The target was a globin from Elysia, possibly a single domain of the protein.

Target sequence: MGGVFSYLLSWVTPGPTYDLTPDPTTGLSERDCHAILDTWALVSDRKAIKQNGVNFFLVLFKEHPYMLKYFPAFKGLSEDELGDSPLLKAHATSVMYAIKSYVGTIDDAETLAGLVTKMANSHVPRGIKTKDLENLAVVFLDFMGSALGSQWTPEAANAWKQLFDVHCQLYDKVYTELKAGDLANGK

The site was a largely helical surface, with a hydrophobic patch around Tyr97, Ala98 and Met119 and basic residues such as Arg46, Lys50 and Arg126 on its flanks. The binder was a 68-residue minibinder.

Starting sequence: DDDDDDIEEEFDRLFAGIETEDDALEFFERLAKRVDSDDLFDKLPDEALEEYFNEAFFSGFFLSRRRR

The two are predicted to dock like this:
Amino acid sequence: MGGVFSYLLSWVTPGPTYDLTPDPTTGLSERDCHAILDTWALVSDRKAIKQNGVNFFLVLFKEHPYMLKYFPAFKGLSEDELGDSPLLKAHATSVMYAIKSYVGTIDDAETLAGLVTKMANSHVPRGIKTKDLENLAVVFLDFMGSALGSQWTPEAANAWKQLFDVHCQLYDKVYTELKAGDLANGK
Amino acid sequence: DDDDDDIEEEFDRLFAGIETEDDALEFFERLAKRVDSDDLFDKLPDEALEEYFNEAFFSGFFLSRRRR
Repeated sequence: MGGVFSYLLSWVTPGPTYDLTPDPTTGLSERDCHAILDTWALVSDRKAIKQNGVNFFLVLFKEHPYMLKYFPAFKGLSEDELGDSPLLKAHATSVMYAIKSYVGTIDDAETLAGLVTKMANSHVPRGIKTKDLENLAVVFLDFMGSALGSQWTPEAANAWKQLFDVHCQLYDKVYTELKAGDLANGK
Repeated sequence: DDDDDDIEEEFDRLFAGIETEDDALEFFERLAKRVDSDDLFDKLPDEALEEYFNEAFFSGFFLSRRRR
């Protein structure tokens, strides 16, 4: 143990220290996981999760209107009609609960990867491309920043970006595997 | 008064009975009709809400499967 000087330095260091080693599967460190958990808690209260999801999707469709092609039930609806649509509300809520499931398994890389793979196996056949998820991730990060204000730190933004990056990597792996299977079978 | 006590039983029954794509569509449409209801979020446990909305999401039922 160092002398008095080392002892005093330990008292000056801010906050808890985290293991910064990235998980070999997710690339998330302990600090990243805590940042994700702490910031997610601010938008995921059961009284707010539906409206936060709706608000996010309204921004998503404004920034990326081409995505409406994936939702025939939303064709022709104005922004006000979208915000009032029970189907939009239910779908947006389902996305928020999926993120809740990802966050709930943030320190269980095998389970997290399994959830993403399950999502990919159902979404790839419906034409959702990896680029669509990359576009969604950018909007979600901006939405979180607007919603959290000063509580949205660079560390939190980097942690969420890593989560979406691994999500997109796993999605792309399944996309590529399904496309290779289609070519092998003459599709 | 009977109706207030039925929401958890209604969704538990509908969810347990999902065997076909039509069953899943009926379940999700019922869920969507109740999404503005305080009863849905007040009376269902967190585990049920997560399970039901995950079924909607991880199945992809709202995506272009309804294309004609």

Every structure and outcome here was computed, and none was measured. Each round applied several swaps to the parent sequence, the best binder up to that point.

Round 1 introduced Leu63→Ile + Ser64→Asn + Arg66→Glu and was predicted to be helpful. In this binder loop, Ile63 kept its hydrophobic contacts and gained a backbone hydrogen bond to target Arg126, whose backbone was also bonded by Asn64. Glu66 reached target Pro72, where the arginine had had no steady partner. Together the swaps may have anchored the loop better, and the variant became the parent sequence.

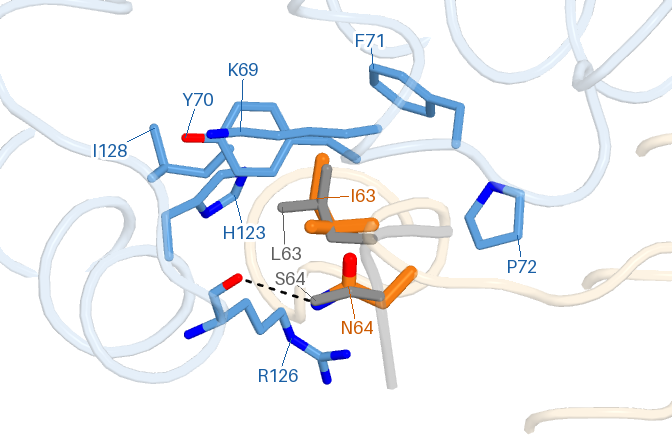
Leu63→Ile and Ser64→Asn near target Tyr70, Phe71 and Arg126, with old side chains gray, new ones orange and target residues blue. Only one of the repeated predictions is pictured each time, with dashes for its possible hydrogen bonds; only those that persist from model to model count as bonds in the text.

Round 2, Asp36→Asn + Phe41→Leu + Phe57→Met, was predicted to be very harmful. Neutral Asn36 gave up salt bridges to target Lys50 and Lys89. Leu41 lost the ring's packing against target Lys50 and Thr93, and Met57 no longer reached target Met119. Any of these losses could have contributed.

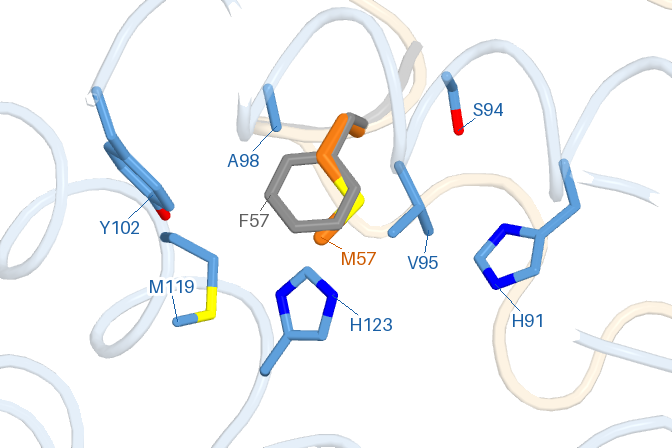
Phe57→Met among target Val95, Ala98, Met119 and His123.

In round 3, Asp36→Trp + Asp42→Phe + Glu50→Asp was predicted to be strongly harmful. The binder adopted a different pose, with Trp36 against target Tyr97 and Met119 and Phe42 against target Leu115. The salt bridges from positions 36 and 50 disappeared. The added aromatic rings may have competed for the hydrophobic patch.

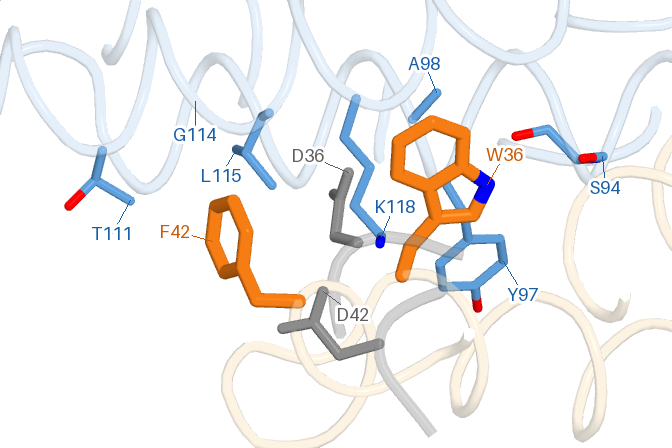
Asp36→Trp and Asp42→Phe near target Tyr97 and Leu115, with the old binder overlaid on the new pose.

Round 4 tested Val35→Thr + Phe53→Ala + Phe62→Ile + Arg67→Thr, which proved very harmful in the prediction. The binder could not be placed reliably, so its new contacts were unknown. Ala53 probably left too little side chain against target Thr93, Ser94 and Tyr97, while Thr35 put a hydroxyl where valine had lain against target lysines.

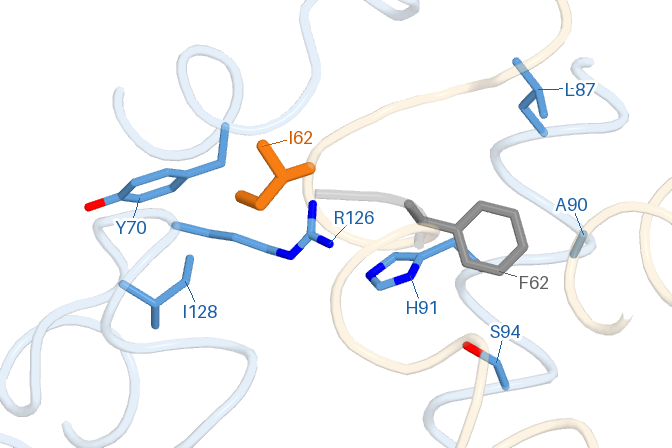
Phe62→Ile near target Ala90 and His91, overlaid on the parent pose.

For round 5, Ala32→Gly + Leu49→Ala + Ser59→Val + Ile63→Leu, the predicted effect was severely harmful. No dependable pose emerged. Ala49 shortened a side chain that had rested on target Tyr97, and glycine and valine may have weakened the binder's helices.

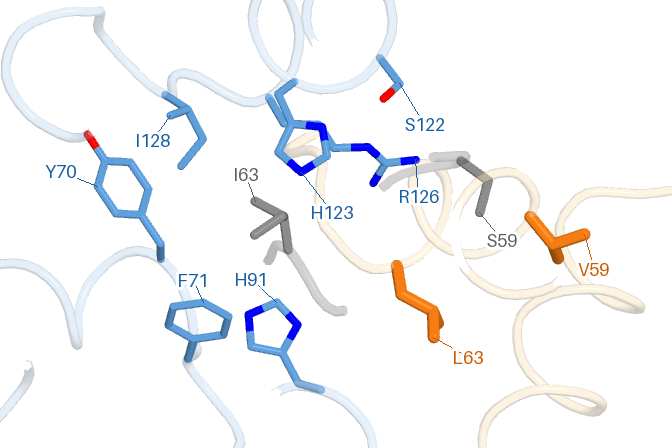
Ile63→Leu and Ser59→Val near target Phe71, His123 and Arg126, overlaid on the parent pose.

Round 6 combined Phe53→Leu + Ser59→Asn + Phe62→Gly + Ile63→Leu and was predicted to be helpful. Leu53 kept all the partners of phenylalanine, although Asn59 lost a backbone bond to target Arg126. Gly62 replaced ring packing with a backbone hydrogen bond to target His91, which Leu63 now also touched. Elsewhere, binder Phe28 settled against target Leu87 and Ala90, and binder Glu21 formed a salt bridge with Arg126. Removing the ring at 62 may have made room for Phe28, though no swap was tested alone. This variant became the parent sequence.

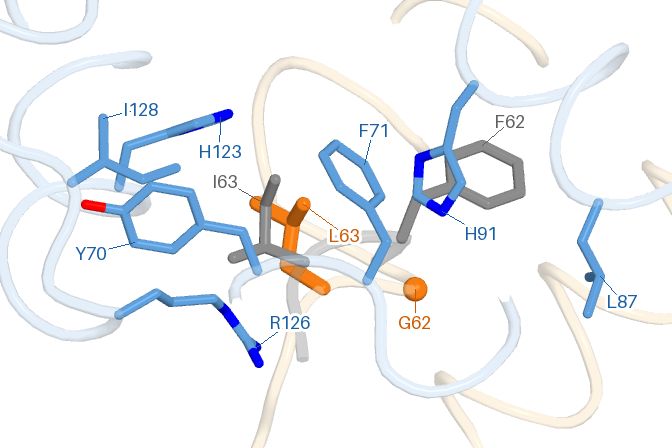
Ile63→Leu and Phe62→Gly near target Phe71, Leu87, His91 and Arg126.

Round 7, Phe41→Leu + Glu50→Leu + Gly60→Ala + Arg67→Ser, was predicted to be markedly harmful. The pose shifted. Leu41 still reached target Lys50 and Tyr97, but Leu50 could not keep the salt bridge to target Lys100. Ala60 and Ser67 lost hydrogen bonds to target Arg126 and Pro125, suggesting a loosened loop.

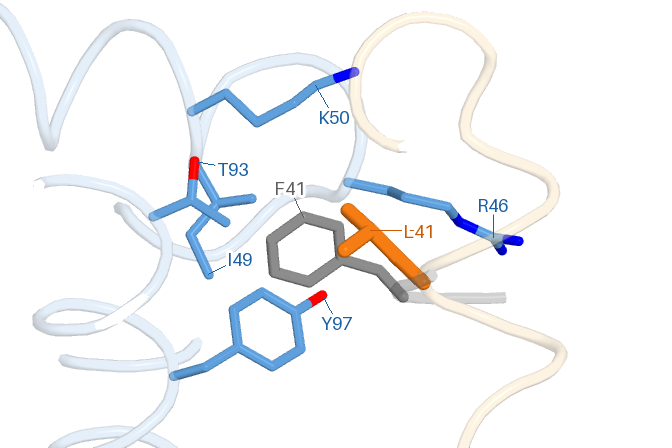
Phe41→Leu near target Arg46, Lys50 and Tyr97, with the old binder overlaid on the new pose.

In round 8, Ala32→Arg + Asp46→Glu + Arg67→Thr was predicted to be highly harmful. The model left the binder's position uncertain. Arginine may have been too bulky where Ala32 had met target Pro86 and Leu87, and Thr67 removed the side chain that had bonded to target Pro125.

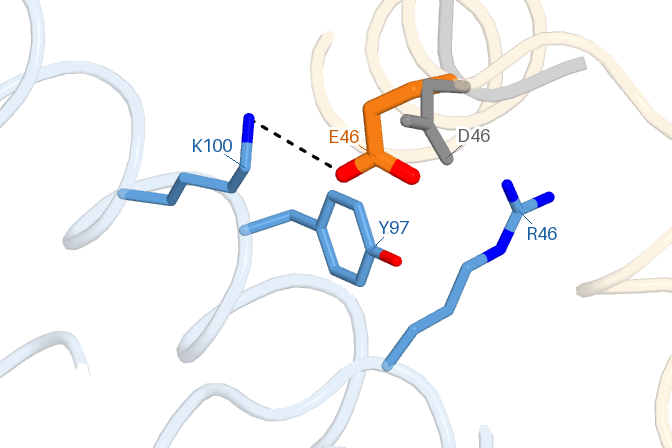
Asp46→Glu near target Arg46, Tyr97 and Lys100.

Round 9 made Ala32→His + Leu53→Val + Leu63→Val + Arg67→Trp, with a very harmful predicted result. The pose was again unresolved. His32 added bulk beside target Leu87, while the short valines may have underfilled the spaces beside target Tyr97 and Phe71.

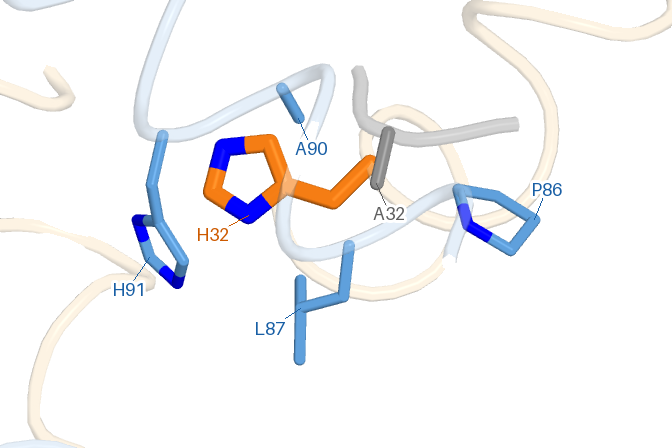
Ala32→His near target Pro86, Leu87 and Ala90.

Round 10, Phe28→Tyr + Asn54→Thr + Phe58→Trp + Arg67→Leu, was predicted to be strongly harmful. Tyr28 and Trp58 kept their predecessors' contacts and even added to them. However, Thr54 lost hydrogen bonds to target Ser101 and the Tyr97 backbone, and Leu67 lost the bond to target Pro125. These polar losses may have mattered, but crowding by the larger rings could not be excluded.

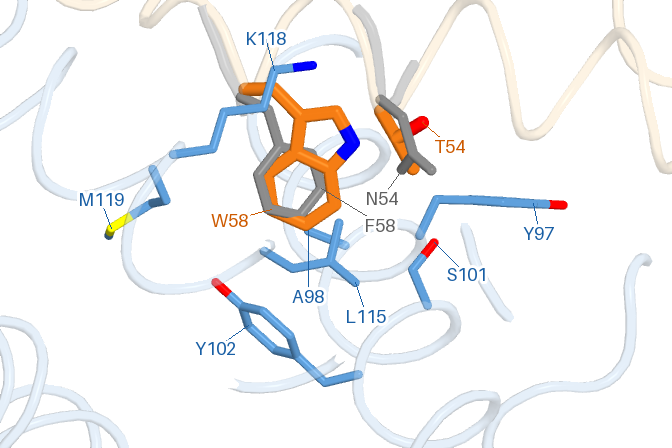
Phe58→Trp and Asn54→Thr near target Tyr97, Ser101, Tyr102 and Met119.

Round 11 brought Ala32→Leu + Phe41→Tyr + Asn54→Thr, a set predicted to be very harmful. Leu32 kept only target Leu87, and neighboring binder Phe28 lost its packing, possibly displaced by the larger side chain. Tyr41 bonded to target Thr93 but left Tyr97 and Arg46. Thr54 again failed to reproduce the asparagine's hydrogen bonds.

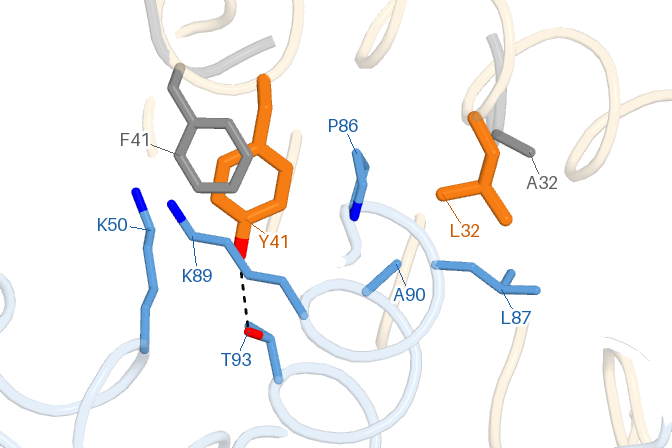
Phe41→Tyr and Ala32→Leu near target Lys50, Leu87 and Thr93, with the old binder overlaid on the new pose.

In round 12, Glu29→Leu + Leu44→Val + Leu49→Tyr + Leu53→Ser was predicted to be severely harmful. No trustworthy complex was obtained. Both binder leucines against target Tyr97 had been replaced, and small, polar Ser53 seemed particularly ill suited to covering that ring.

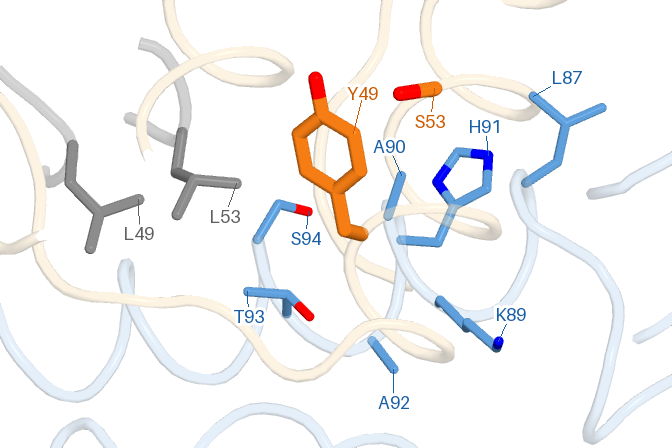
Leu53→Ser and Leu49→Tyr, with target Ala90, Thr93 and Ser94, overlaid on the parent pose.

Round 13 tried Glu29→Gly + Asp38→Thr + Phe58→Leu + Leu63→His, and the prediction marked it as highly harmful. The binder found no clear placement. Thr38 removed the charge paired with target Lys50, Leu58 probably filled less of the pocket lined by target Tyr102, Leu115 and Met119, and His63 put a polar ring beside target Phe71.

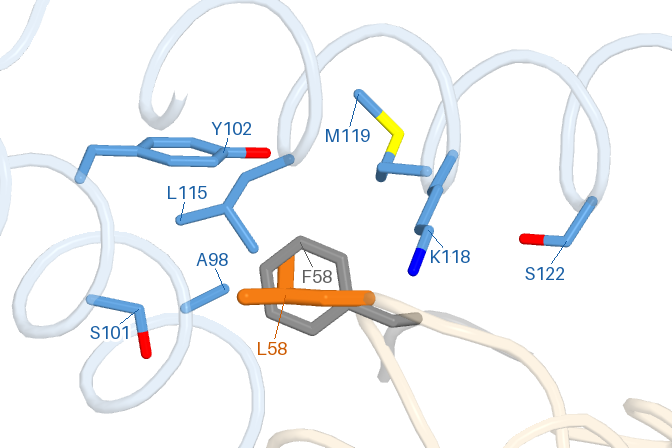
Phe58→Leu among target Ala98, Tyr102, Leu115 and Met119.

Round 14, Ala32→Arg + Leu49→Tyr + Gly60→Gln, was predicted to be very harmful. The binding mode could not be established. Positions 32 and 49 were enlarged again, and glutamine may have disfavored the loop shape that let Gly60 bond to target Arg126.

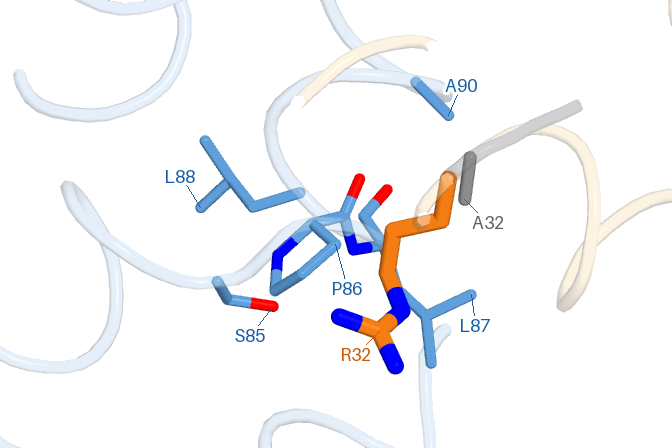
Ala32→Arg near target Pro86 and Leu87, overlaid on the parent pose.

For round 15, Leu40→Pro + Asp46→Glu + Leu63→Tyr + Arg65→Gln was predicted to be strongly harmful. Glu46 preserved the salt bridge to target Arg46, but Tyr63 lost target Phe71, His91 and His123 and only grazed Arg126. Gln65 also left Arg126. Tyrosine may not have fitted the leucine's recess, and Pro40 may have distorted its helix.

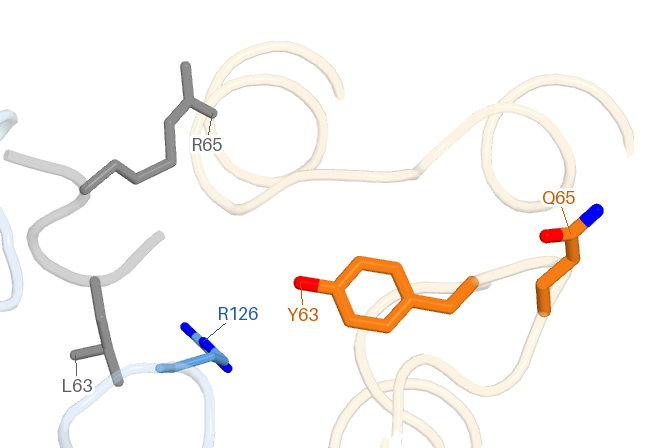
Leu63→Tyr and Arg65→Gln near target Arg126, with the old binder overlaid on the new pose.

Round 16 introduced Leu44→Arg + Asp46→Asn + Asn59→Ser + Phe61→Met and was predicted to be very harmful. The pose remained undetermined. Beside target Arg46, the swaps removed a complementary acid and added a positive charge, which plausibly caused repulsion.

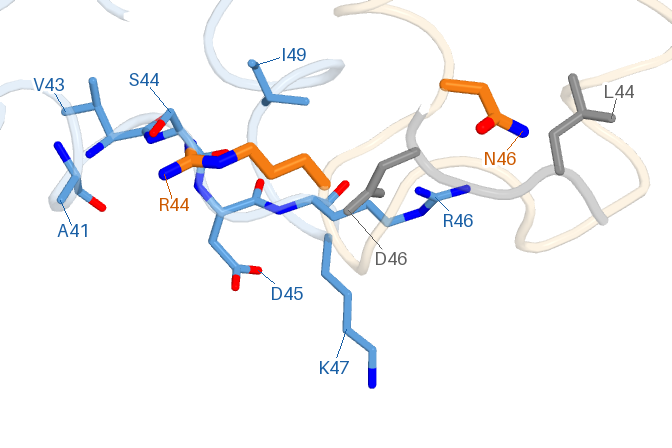
Leu44→Arg and Asp46→Asn near target Asp45, Arg46 and Lys47, overlaid on the parent pose.

The best design was the round 6 variant, which had a confidently predicted interface. It differed from the start by Phe53→Leu + Ser59→Asn + Phe62→Gly + Ser64→Asn + Arg66→Glu, with position 63 restored to leucine.

Final sequence: DDDDDDIEEEFDRLFAGIETEDDALEFFERLAKRVDSDDLFDKLPDEALEEYLNEAFFNGFGLNRERR

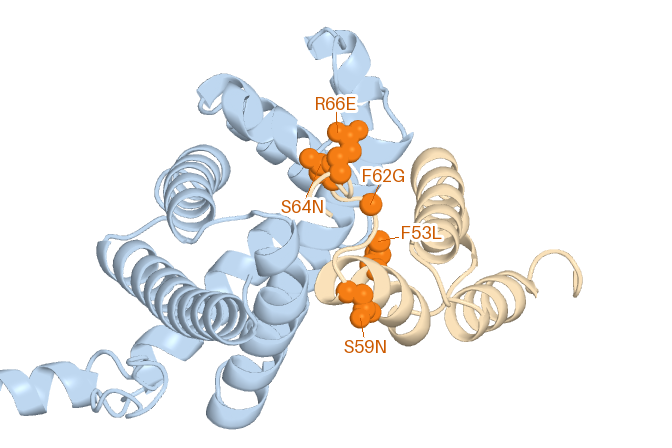
The final complex, with the target pale blue, the binder pale orange and side chains differing from the start as orange spheres.

Because swaps came in groups, the preferences at single positions remained inferences. The predictions favored a hydrophobic binder helix, with Leu49 and Leu53 against target Tyr97, Phe57 and Phe58 around target Ala98 and Met119, and Asn54 bonded to target Ser101. Binder Phe41 beside target Lys50, and Phe28 with a small Ala32 beside target Leu87, extended this surface. At the rim, they favored binder acids at 21, 36, 38, 46 and 50, facing target Arg126, Lys89, Lys50, Arg46 and Lys100, respectively. The favored binder loop had glycines at 60 and 62, leucine or isoleucine at 63 against target Phe71, and Arg67 reaching target Pro125. The predictions argued against adding bulk at 32, shrinking 53 below leucine, placing rings at 63, neutralizing the rim acids or adding positive charge near target Arg46.